A tryptophan, the only one in the binding site, sits next to an arginine on a helix of the target, a transposase InsH N-terminal domain-containing protein from Eubacteriales. Another helical stretch of the site displays an aspartate and two glutamates, and the surrounding loops supply asparagines and aromatic rings. The binder is an antibody Fv. Nothing here is measured in the laboratory: both the structures and the effects on binding are computed.

Target sequence: MYSIDNQLKIEDFIFPYGELNQNNRWVKLTKIIPWNKFEARYAQKFINNGRPLKPFRIVLGSLIIKQKLNYSDRDTVEAIAENPYLQYFIGLKEFQH

Starting heavy and light chains: VH: EVQLVESGGGLVQPGGSLRLSCAASGFILSKATMSWVRQAPGKGLEWVSLIRPLRGRKYYADSVKGRFTISRDNSKNTLYLQMNSLRAEDTAVYYCARGEMIDGHLLAAVWGQGTLVTVSS VL: DIQMTQSPSSLSASVGDRVTITCQASQDRWLPTNWYQQKPGKAPKLLIYDASNLLTGVPSRFSGSGSGTDFTFTISSLQPEDIATYYCQQESFTSYTFGQGTKVEIK

In silico complex, binder last:
């Protein structure tokens, strides 16, 4: 099941190897971004198109990671796959392998 | 106990080739980010190359691109650096290092003792 | 490409002195900055990660601070065993970048 939460709190993130540090820079940045405000506008664009919506937090979050770190698309995807803080940042509820 | 032991350094002529080895123990090498960092005599640390875990994407400093190749043999738990077209400026102690993910930061926290490569005619 | 510039390149201080080393990134790519100690003839040892976090077992006289492009490493009371070269370093998914090093000596 595909599980994204724009208001995901760090204490609700499931990581099997321990707790995430609330002082991490990506955790702090997550709290600043008004994800729900932007997600509502994104969802409106795709109502009634018949296409699956890509969750806004994944789309915007991945773009922010790419731009902040000056990564290629491929490096961005691989970094997210390896880093639980980046997965939390893009709205995943639990660490994906 | 986690250990890294470099070997394969020596004297080589300009234009020559050399392969360095880094034997790893106490962890599975293919599950870690591994890197090479060098230090010319009397100079600072210079990153050379790294290899990502699992799928093994490889990255190189501009100064060695096209001449050096990082690789690993998972059955021997050993990291390699193949150095071709060697130049005098490649003379250095070469360290291997293991990256650890601590608080979402990739930290070179475990280092070998280094192996000396001298490129001289 | 990010360049890391340390200042000073060397210093001499007395036992008990406060020592301060600075490190400046050529641009802010929002990368973590770490600090390493290297004693003569030895491999580098990580002391501080992400500007201010001490690794377990590192003495409390070592500290770090900074953000953006400007970072500071401090030894609050220099000890004889702190003779070493200190490096700042920024890490990314694809590479490491080291400063040129600061050699610390006892007067």
């Amino acid at each position: 099941m595909y599980s994204i939460d724009n208001q995901l709190k760090i204490e609700d993130f499931i990581f099997p190897y321990g707790e995430l540090n609330q002082n991490n820079r990506w955790v702090k940045l997550t709290k600043i971004i008004p994800w729900n405000k932007f997600e509502a506008r994104y969802a409106q664009k795709f109502i009634n198109n018949g296409r699956p919506l890509k969750p806004f937090r994944i789309v915007l979050g991945s773009l922010i990671i790419k731009q902040k770190l000056n990564y290629s698309d491929r490096d961005t995807v691989e970094a997210i796959a390896e880093n639980p803080y980046l997965q939390y940042f893009i709205g995943l509820k639990e660490f994906q392998h | 106990e986690v250990q890294l032991v470099e070997s394969g350094g020596g004297l080589v002529q300009p234009g020559g080739s050399l392969r360095l080895s880094c034997a790893a123990s106490g962890f599975i090498l293919s599950k870690a980010t591994m890197s090479w960092v060098r230090q010319a005599p009397g100079k600072g640390l210079e990153w050379v190359s790294l290899i990502r875990p699992l799928r093994g994407r490889k990255y190189y400093a501009d100064s060695v691109k096209g001449r050096f190749t990082i690789s690993r043999d998972n059955s021997k738990n050993t990291l390699y650096l193949q150095m071709n077209s060697l130049r005098a400026e490649d003379t250095a102690v070469y360290y291997c290092a293991r990256g650890e993910m601590i608080d979402g930061h990739l930290l070179a926290a475990v280092w070998g003792q280094g192996t000396l490569v001298t490129v001289s005619s | 490409d990010i360049q890391m510039t340390q200042s000073p390149s060397s210093l001499s201080a007395s036992v008990g002195d406060r020592v301060t080393i600075t490190c400046q990134a050529s641009q802010d790519r929002w990368l973590p900055t770490n600090w390493y100690q290297q004693k003569p003839g030895k491999a580098p040892k990580l002391l501080i990660y992400d500007a201010s976090n001490l690794l377990t077992g590192v003495p409390s006289r070592f500290s770090g601070s900074g953000s953006g492009t400007d970072f500071t490493f401090t030894i609050s009371s220099l000890q004889p065993e702190d003779i070493a070269t200190y490096y700042c370093q920024q890490e990314s998914f694809t590479s490491y970048t080291f400063g040129q090093g600061t050699k610390v000596e006892i007067k």

Numbering runs sequentially along each chain, without an antibody numbering scheme. Binder residues are labelled heavy or light, and all others belong to the target.

In the starting model, heavy CDR-H2 and light CDR-L3 face the acidic target residues D75, E78 and E82. Light W30 in CDR-L1 lies against the target's R25, W26, L29 and K68, while light D50 forms a salt bridge with R25. Heavy CDR-H3 reaches the loop asparagines N21, N24 and N83. This design is the first running best, and each trial is built on and compared with the running best of the moment.

The first trial, heavy R57K, is predicted to be neutral. The CDR-H2 arginine forms salt bridges with target D75 and E78, but also lies close to the like charge of R74. Lysine keeps only the bridge to D75, and heavy R55 picks up E78. That handover may explain why little changes overall. The starting design stays in place.

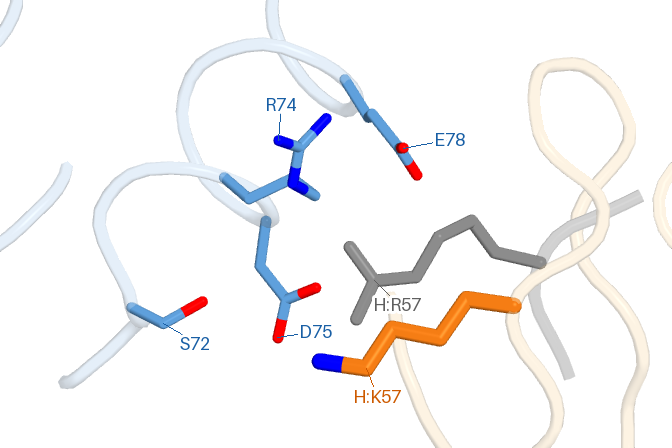
Heavy R57K near target R74, D75 and E78, with the old side chain in gray, the new one in orange and target residues in blue. Throughout, dashed lines are the polar contacts of just the one model drawn; the text follows the consensus of the predictions, so the two can differ.

Heavy R52N/R57E with light W30Y is predicted to be deleterious. The variant cannot be placed reliably on the target, so its contacts are unknown. It removes the arginines that pair with target E82, D75 and E78, puts a negative charge beside those acids, and changes the ring that meets W26. Charge repulsion is a plausible cause, though the mutations cannot be judged separately. None is kept.

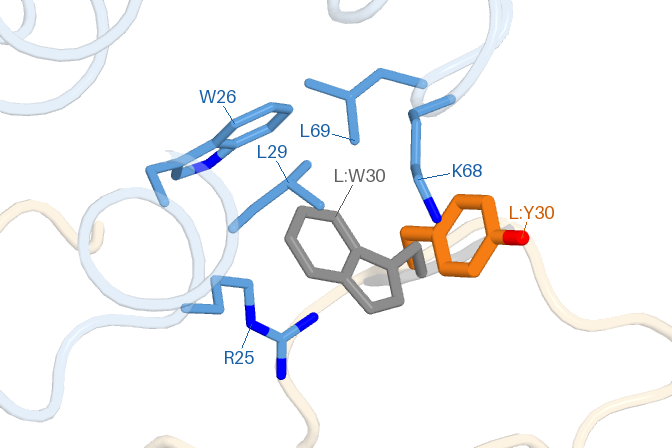
Light W30Y, with the variant laid onto the earlier pose, beside target R25, W26, L29 and K68.

The combination of heavy D103F and light D50L/F93R is predicted to be deleterious, and it too leaves the binding position uncertain. In the running best, heavy D103 hydrogen-bonds to target N21, light D50 pairs with R25, and light F93 rests against Y71 and the acidic helix. Two acids become hydrophobic and a buried-looking ring becomes charged, which may upset several parts of the interface at once. The set is dropped.

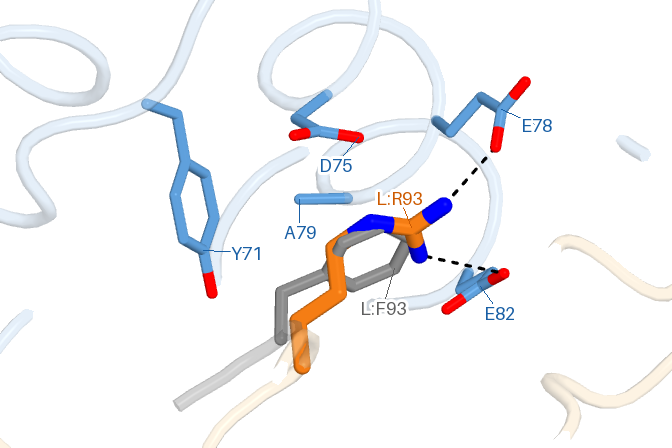
Light F93R with target Y71, D75, E78, A79 and E82.

For light F93Y alone, the predicted effect is neutral. Tyrosine preserves the backbone hydrogen bond to target Y71 and still touches Y71, A79 and E82, although it loses touch with D75 and E78. Its added hydroxyl finds no steady hydrogen-bond partner. The running best retains phenylalanine.

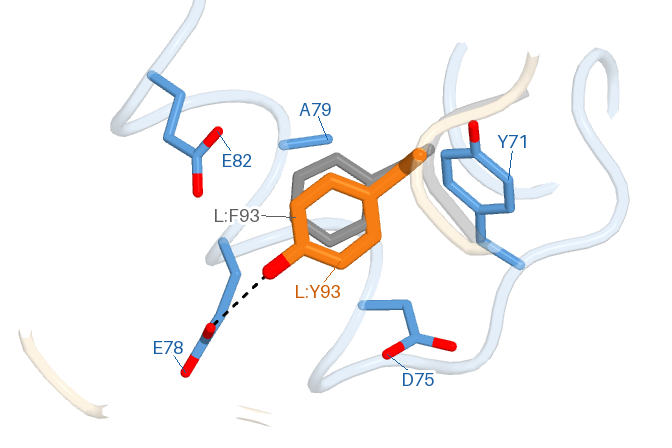
Light F93Y among target Y71, D75, E78, A79 and E82.

Heavy R52L/Y59W/G104P is also predicted to be neutral. Leucine replaces the salt bridge to target E82 with simple packing, tryptophan gives up the tyrosine's hydrogen bond to D75, and proline loses the glycine's backbone bond to N83. The binder shifts, bringing heavy K31 against target Y17 and heavy L54 against Y17 and F95. These new contacts may offset the losses, but the mutations are not carried forward.

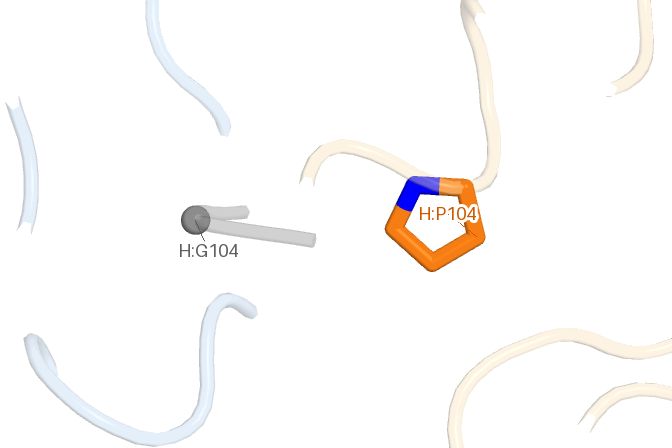
Heavy G104P, with the old binder laid onto the new pose and no target residue near enough to draw.

Light P32S is predicted to be beneficial. The CDR-L1 proline lies against target R25, whereas serine only grazes it, and light T94 also loses its contact with D75. The contacts therefore do not explain the gain. Proline restricts the backbone, so its removal might let the loop settle more comfortably. This variant becomes the running best.

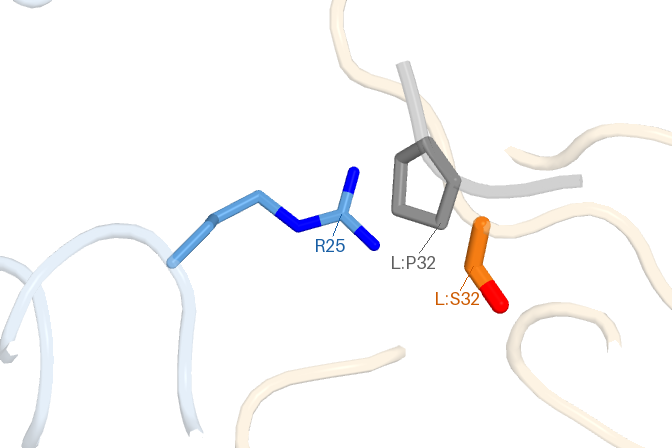
Light P32S next to target R25.

The next trial, light F93L, is predicted to be neutral. Leucine keeps the backbone bond to target Y71 and covers Y71, D75, E78 and A79, missing only E82. Nearby, heavy R52 gains a salt bridge to E78 and heavy M101 reaches E82. An aromatic ring thus seems unnecessary here, provided a hydrophobic side chain of reasonable size fills the space. The running best is unchanged.

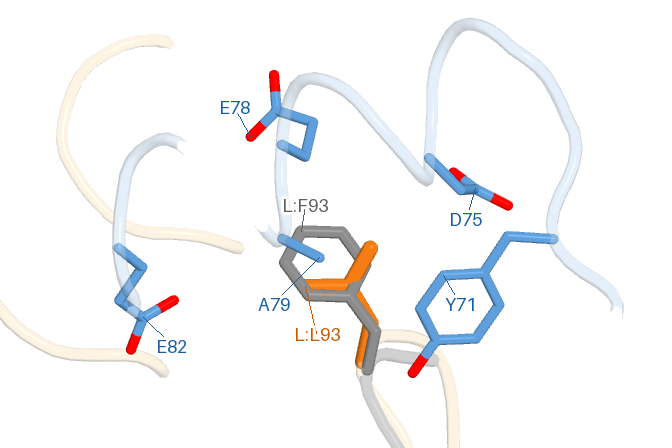
Light F93L against target Y71, D75, E78, A79 and E82.

Trimming a CDR-H3 side chain with heavy D103A is predicted to be deleterious. The aspartate contacts and hydrogen-bonds to target N21, and makes a backbone bond with N24. Alanine does neither and merely brushes P84, while neighbouring heavy G104 loses its bond to N83. The aspartate probably helps position this loop as well as supplying a polar contact, and it stays.

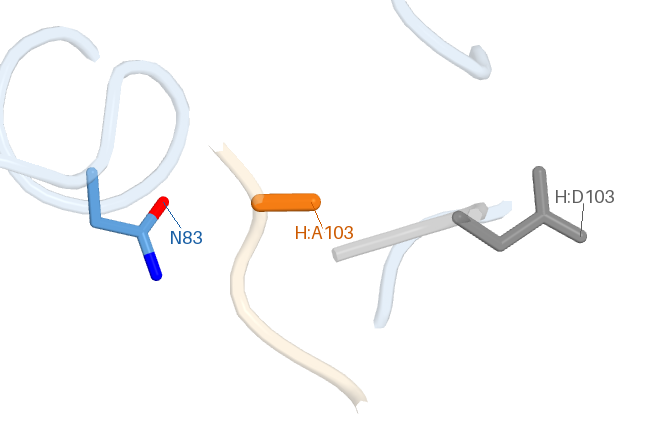
Heavy D103A near target N83, with the old binder laid onto the new pose.

Heavy L54P/R55D together with light S32T is predicted to be deleterious. Neither heavy position has a steady target contact beforehand, and the proline makes none. The new aspartate pairs with target R74 but also sits near the like charge of E78. Threonine, like serine, hardly reaches R25, yet light D50 loses its salt bridge to that arginine. Either that loss or the added acid could contribute, and the variant is set aside.

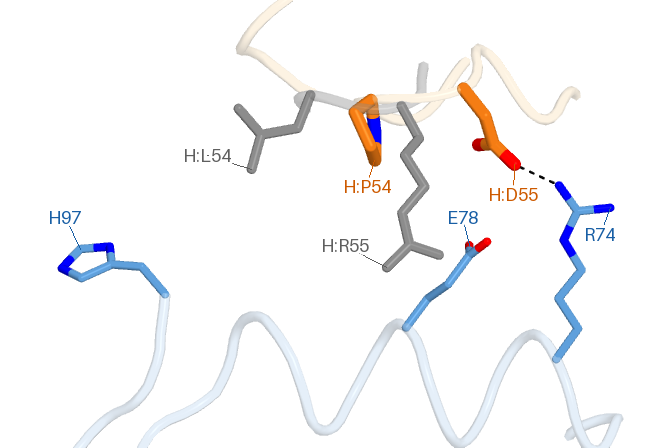
Heavy L54P/R55D with target R74, E78 and H97.

Heavy P53R/G104S plus light W30F is predicted to be beneficial. Arginine keeps the proline's contact with target E82 and adds a hydrogen bond to its backbone, while heavy L54 and R55 come up against E82 and E78. Serine forfeits the glycine's bond to N83, and heavy D103 loses its bond to N24. Phenylalanine preserves the tryptophan's contacts with R25, W26, L29 and K68, including the backbone bond to R25. Light N53 also gains a hydrogen bond to N21.

A closer fit of CDR-H2 to the acidic helix is one plausible reason, but this trial cannot divide the credit. All three mutations enter the running best.

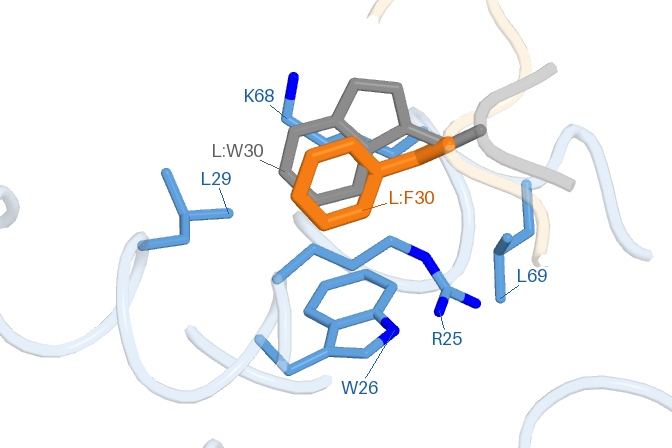
Light W30F beside target R25, W26, L29 and K68.

The prediction for heavy S104G with light S92T/F93L is deleterious. Glycine restores the backbone bond to target N83, and threonine touches Y71 much as serine does. Leucine holds on to Y71 and A79 but not E78 or E82. In CDR-H2, heavy L54 leaves E82 and heavy R55 and R57 lose interactions with E78, although heavy R52 gains one. Recovering the N83 bond apparently does not make up for this looser fit, and the changes are discarded.

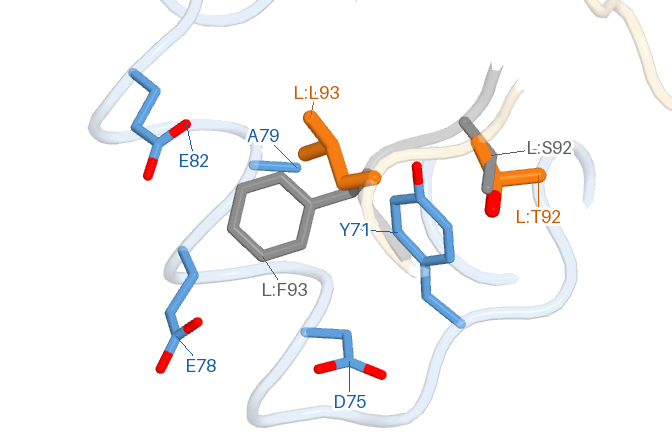
Light S92T/F93L with target Y71, D75, E78, A79 and E82.

Combining heavy L107G with light F93L/T94K is predicted to be beneficial. Heavy position 107 has no steady target contact in either form. Leucine at light 93 keeps the bond to target Y71 and trades contact with E82 for D75. Lysine forms a salt bridge with D75, which threonine scarcely reaches. Meanwhile heavy L54 gains a backbone bond to E82, heavy D103 meets Y17, and heavy Y59 lets go of D75.

The lysine suits this acidic surface, but the gain belongs to the set, which also brings heavy E100 near the like charge of E82. This variant is the new running best.

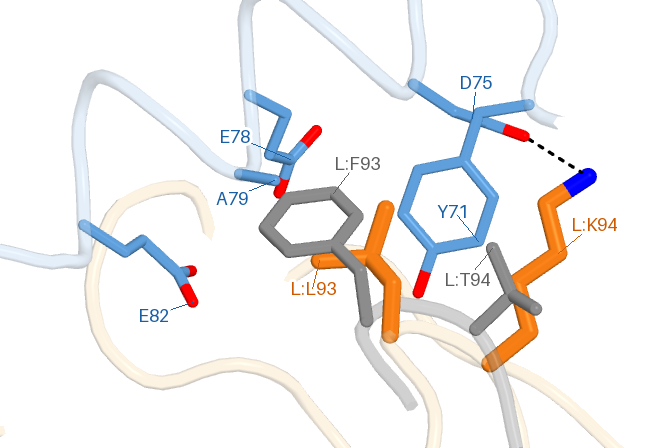
Light F93L/T94K facing target Y71, D75, E78, A79 and E82.

Light F30W, made on its own, is predicted to be deleterious. Both rings touch target R25, W26, L29 and K68, and both keep the backbone bond to R25. The differences lie elsewhere: light D50 loses its packing and backbone hydrogen bond with R25, and heavy I102 leaves F15. The bulkier ring may displace its neighbours without adding useful contact. Phenylalanine stays, and in this background the comparison isolates its predicted advantage.

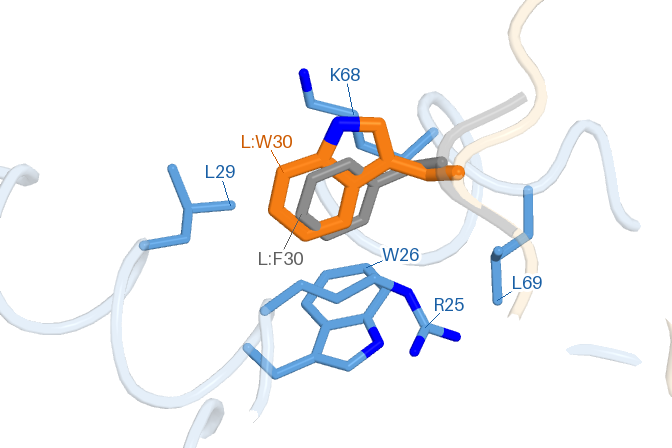
Light F30W next to target R25, W26, L29 and K68.

Heavy H105S is predicted to be neutral. In the running best, this CDR-H3 histidine lies against target N83, P84 and Y85. Serine instead hydrogen-bonds to the backbone of E19, so one kind of contact seems to substitute for another. Histidine is retained.

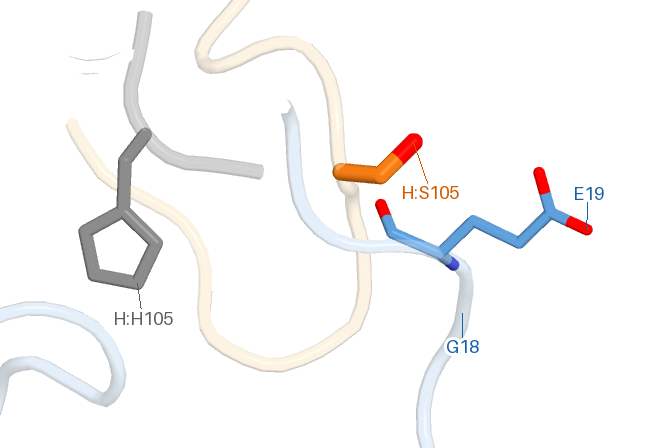
Heavy H105S near target G18 and E19, with the old binder laid onto the new pose.

With light F30W/L93Y/K94R, the predicted effect is deleterious. Tyrosine adds hydrogen bonds to target E78 and E82, and arginine maintains the salt bridge to D75 while lying against it. Tryptophan keeps the same partners as phenylalanine, but light D50 again loses packing and its backbone bond with R25, and heavy L54 loses its bond to E82. Since F30W is unfavorable by itself, it may account for the result, so the CDR-L3 mutations cannot be blamed individually. None is adopted.

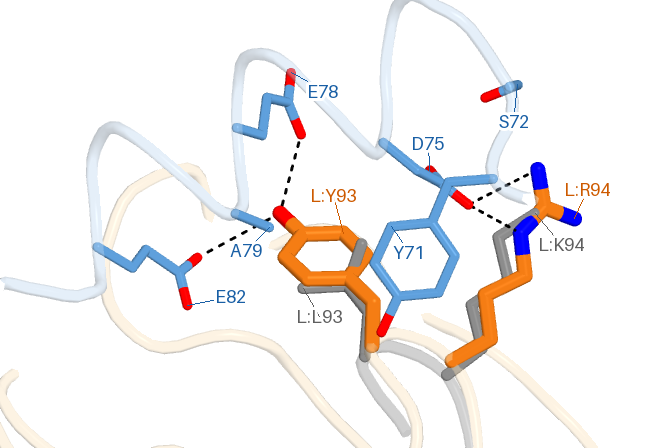
Light L93Y/K94R with target Y71, D75, E78 and E82.

Light K94H is predicted to be neutral. Histidine gives up the salt bridge to target D75 and only skims Y71 and D75, but heavy Y59 regains its hydrogen bond to D75. This suggests that the aspartate can be satisfied from either chain, and that the lysine's bridge is replaceable. The running best keeps lysine.

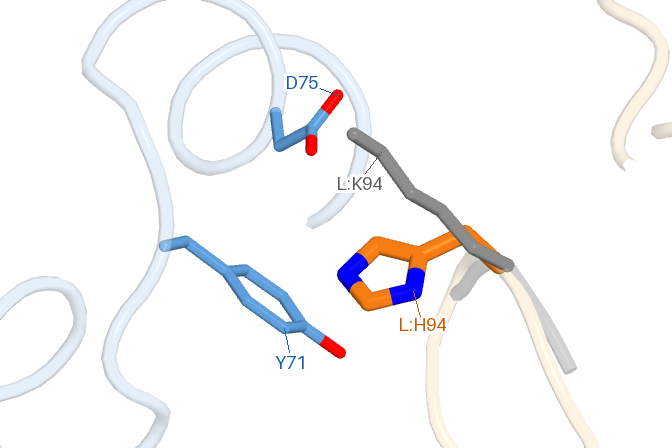
Light K94H beside target Y71 and D75.

Heavy R53K with light L31I/S92T is predicted to be strongly deleterious, although each mutation looks conservative. Lysine forms a salt bridge with target E82 but loses the arginine's hydrogen bond to its backbone. Heavy L54 then has neither its packing against A81 and E82 nor its own backbone bond to E82. The light-chain residues make only glancing contacts before and after, around R25, L69 and Y71.

The loss of the CDR-H2 contacts is a likely cause, suggesting that positive charge alone is not enough at heavy 53. However, isoleucine and threonine both branch close to the backbone and could alter their loops. The variant is rejected.

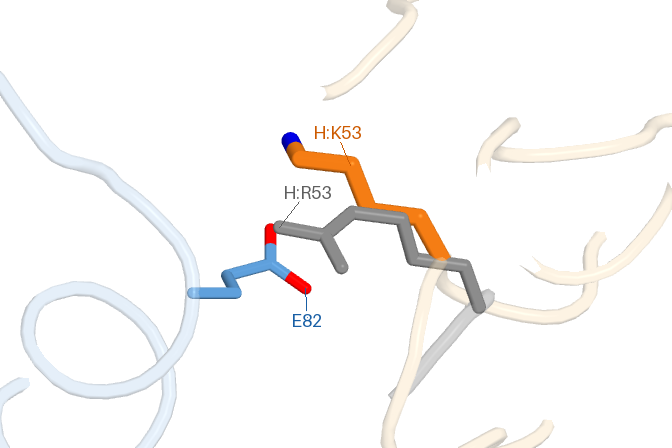
Heavy R53K at target E82.

The overall best is the design reached with heavy L107G and light F93L/T94K. Relative to the start, it carries heavy P53R/G104S/L107G and light W30F/P32S/F93L/T94K. Together these are predicted to be strongly beneficial, and the interface is modelled with confidence.

Final heavy and light chains: VH: EVQLVESGGGLVQPGGSLRLSCAASGFILSKATMSWVRQAPGKGLEWVSLIRRLRGRKYYADSVKGRFTISRDNSKNTLYLQMNSLRAEDTAVYYCARGEMIDSHLGAAVWGQGTLVTVSS VL: DIQMTQSPSSLSASVGDRVTITCQASQDRFLSTNWYQQKPGKAPKLLIYDASNLLTGVPSRFSGSGSGTDFTFTISSLQPEDIATYYCQQESLKSYTFGQGTKVEIK

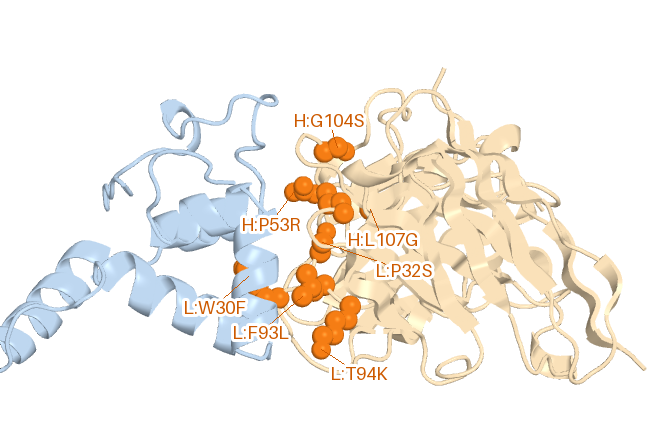
The whole final complex, with the target in pale blue, the binder in pale orange and side chains that differ from the start as orange spheres.

On the target's acidic helix, the predictions favor basic side chains supported by backbone hydrogen bonds and close packing. Heavy R52 pairs with E82, heavy R57 with E78 and light K94 with D75, though the last two positions each tolerate a substitution. Heavy R53 and L54 hold E82 through backbone bonds, an arrangement worth preserving. Light 93 bonds to Y71 through its backbone and suits a sizeable hydrophobic side chain, with leucine, phenylalanine and tyrosine performing alike as single changes.

Around target R25 and W26, the predictions favor phenylalanine over tryptophan at light 30, serine over proline at light 32, and an aspartate at light 50 to pair with R25. In CDR-H3, heavy I102 supplies a hydrophobic surface for target F15, Y17 and F95, heavy 103 does better as aspartate than as alanine, and heavy 105 accepts histidine or serine. The predictions argue against bulk that disturbs the contacts with R25 and, less directly, against new acids in CDR-H2 or a salt bridge gained at the expense of the backbone bonds to E82.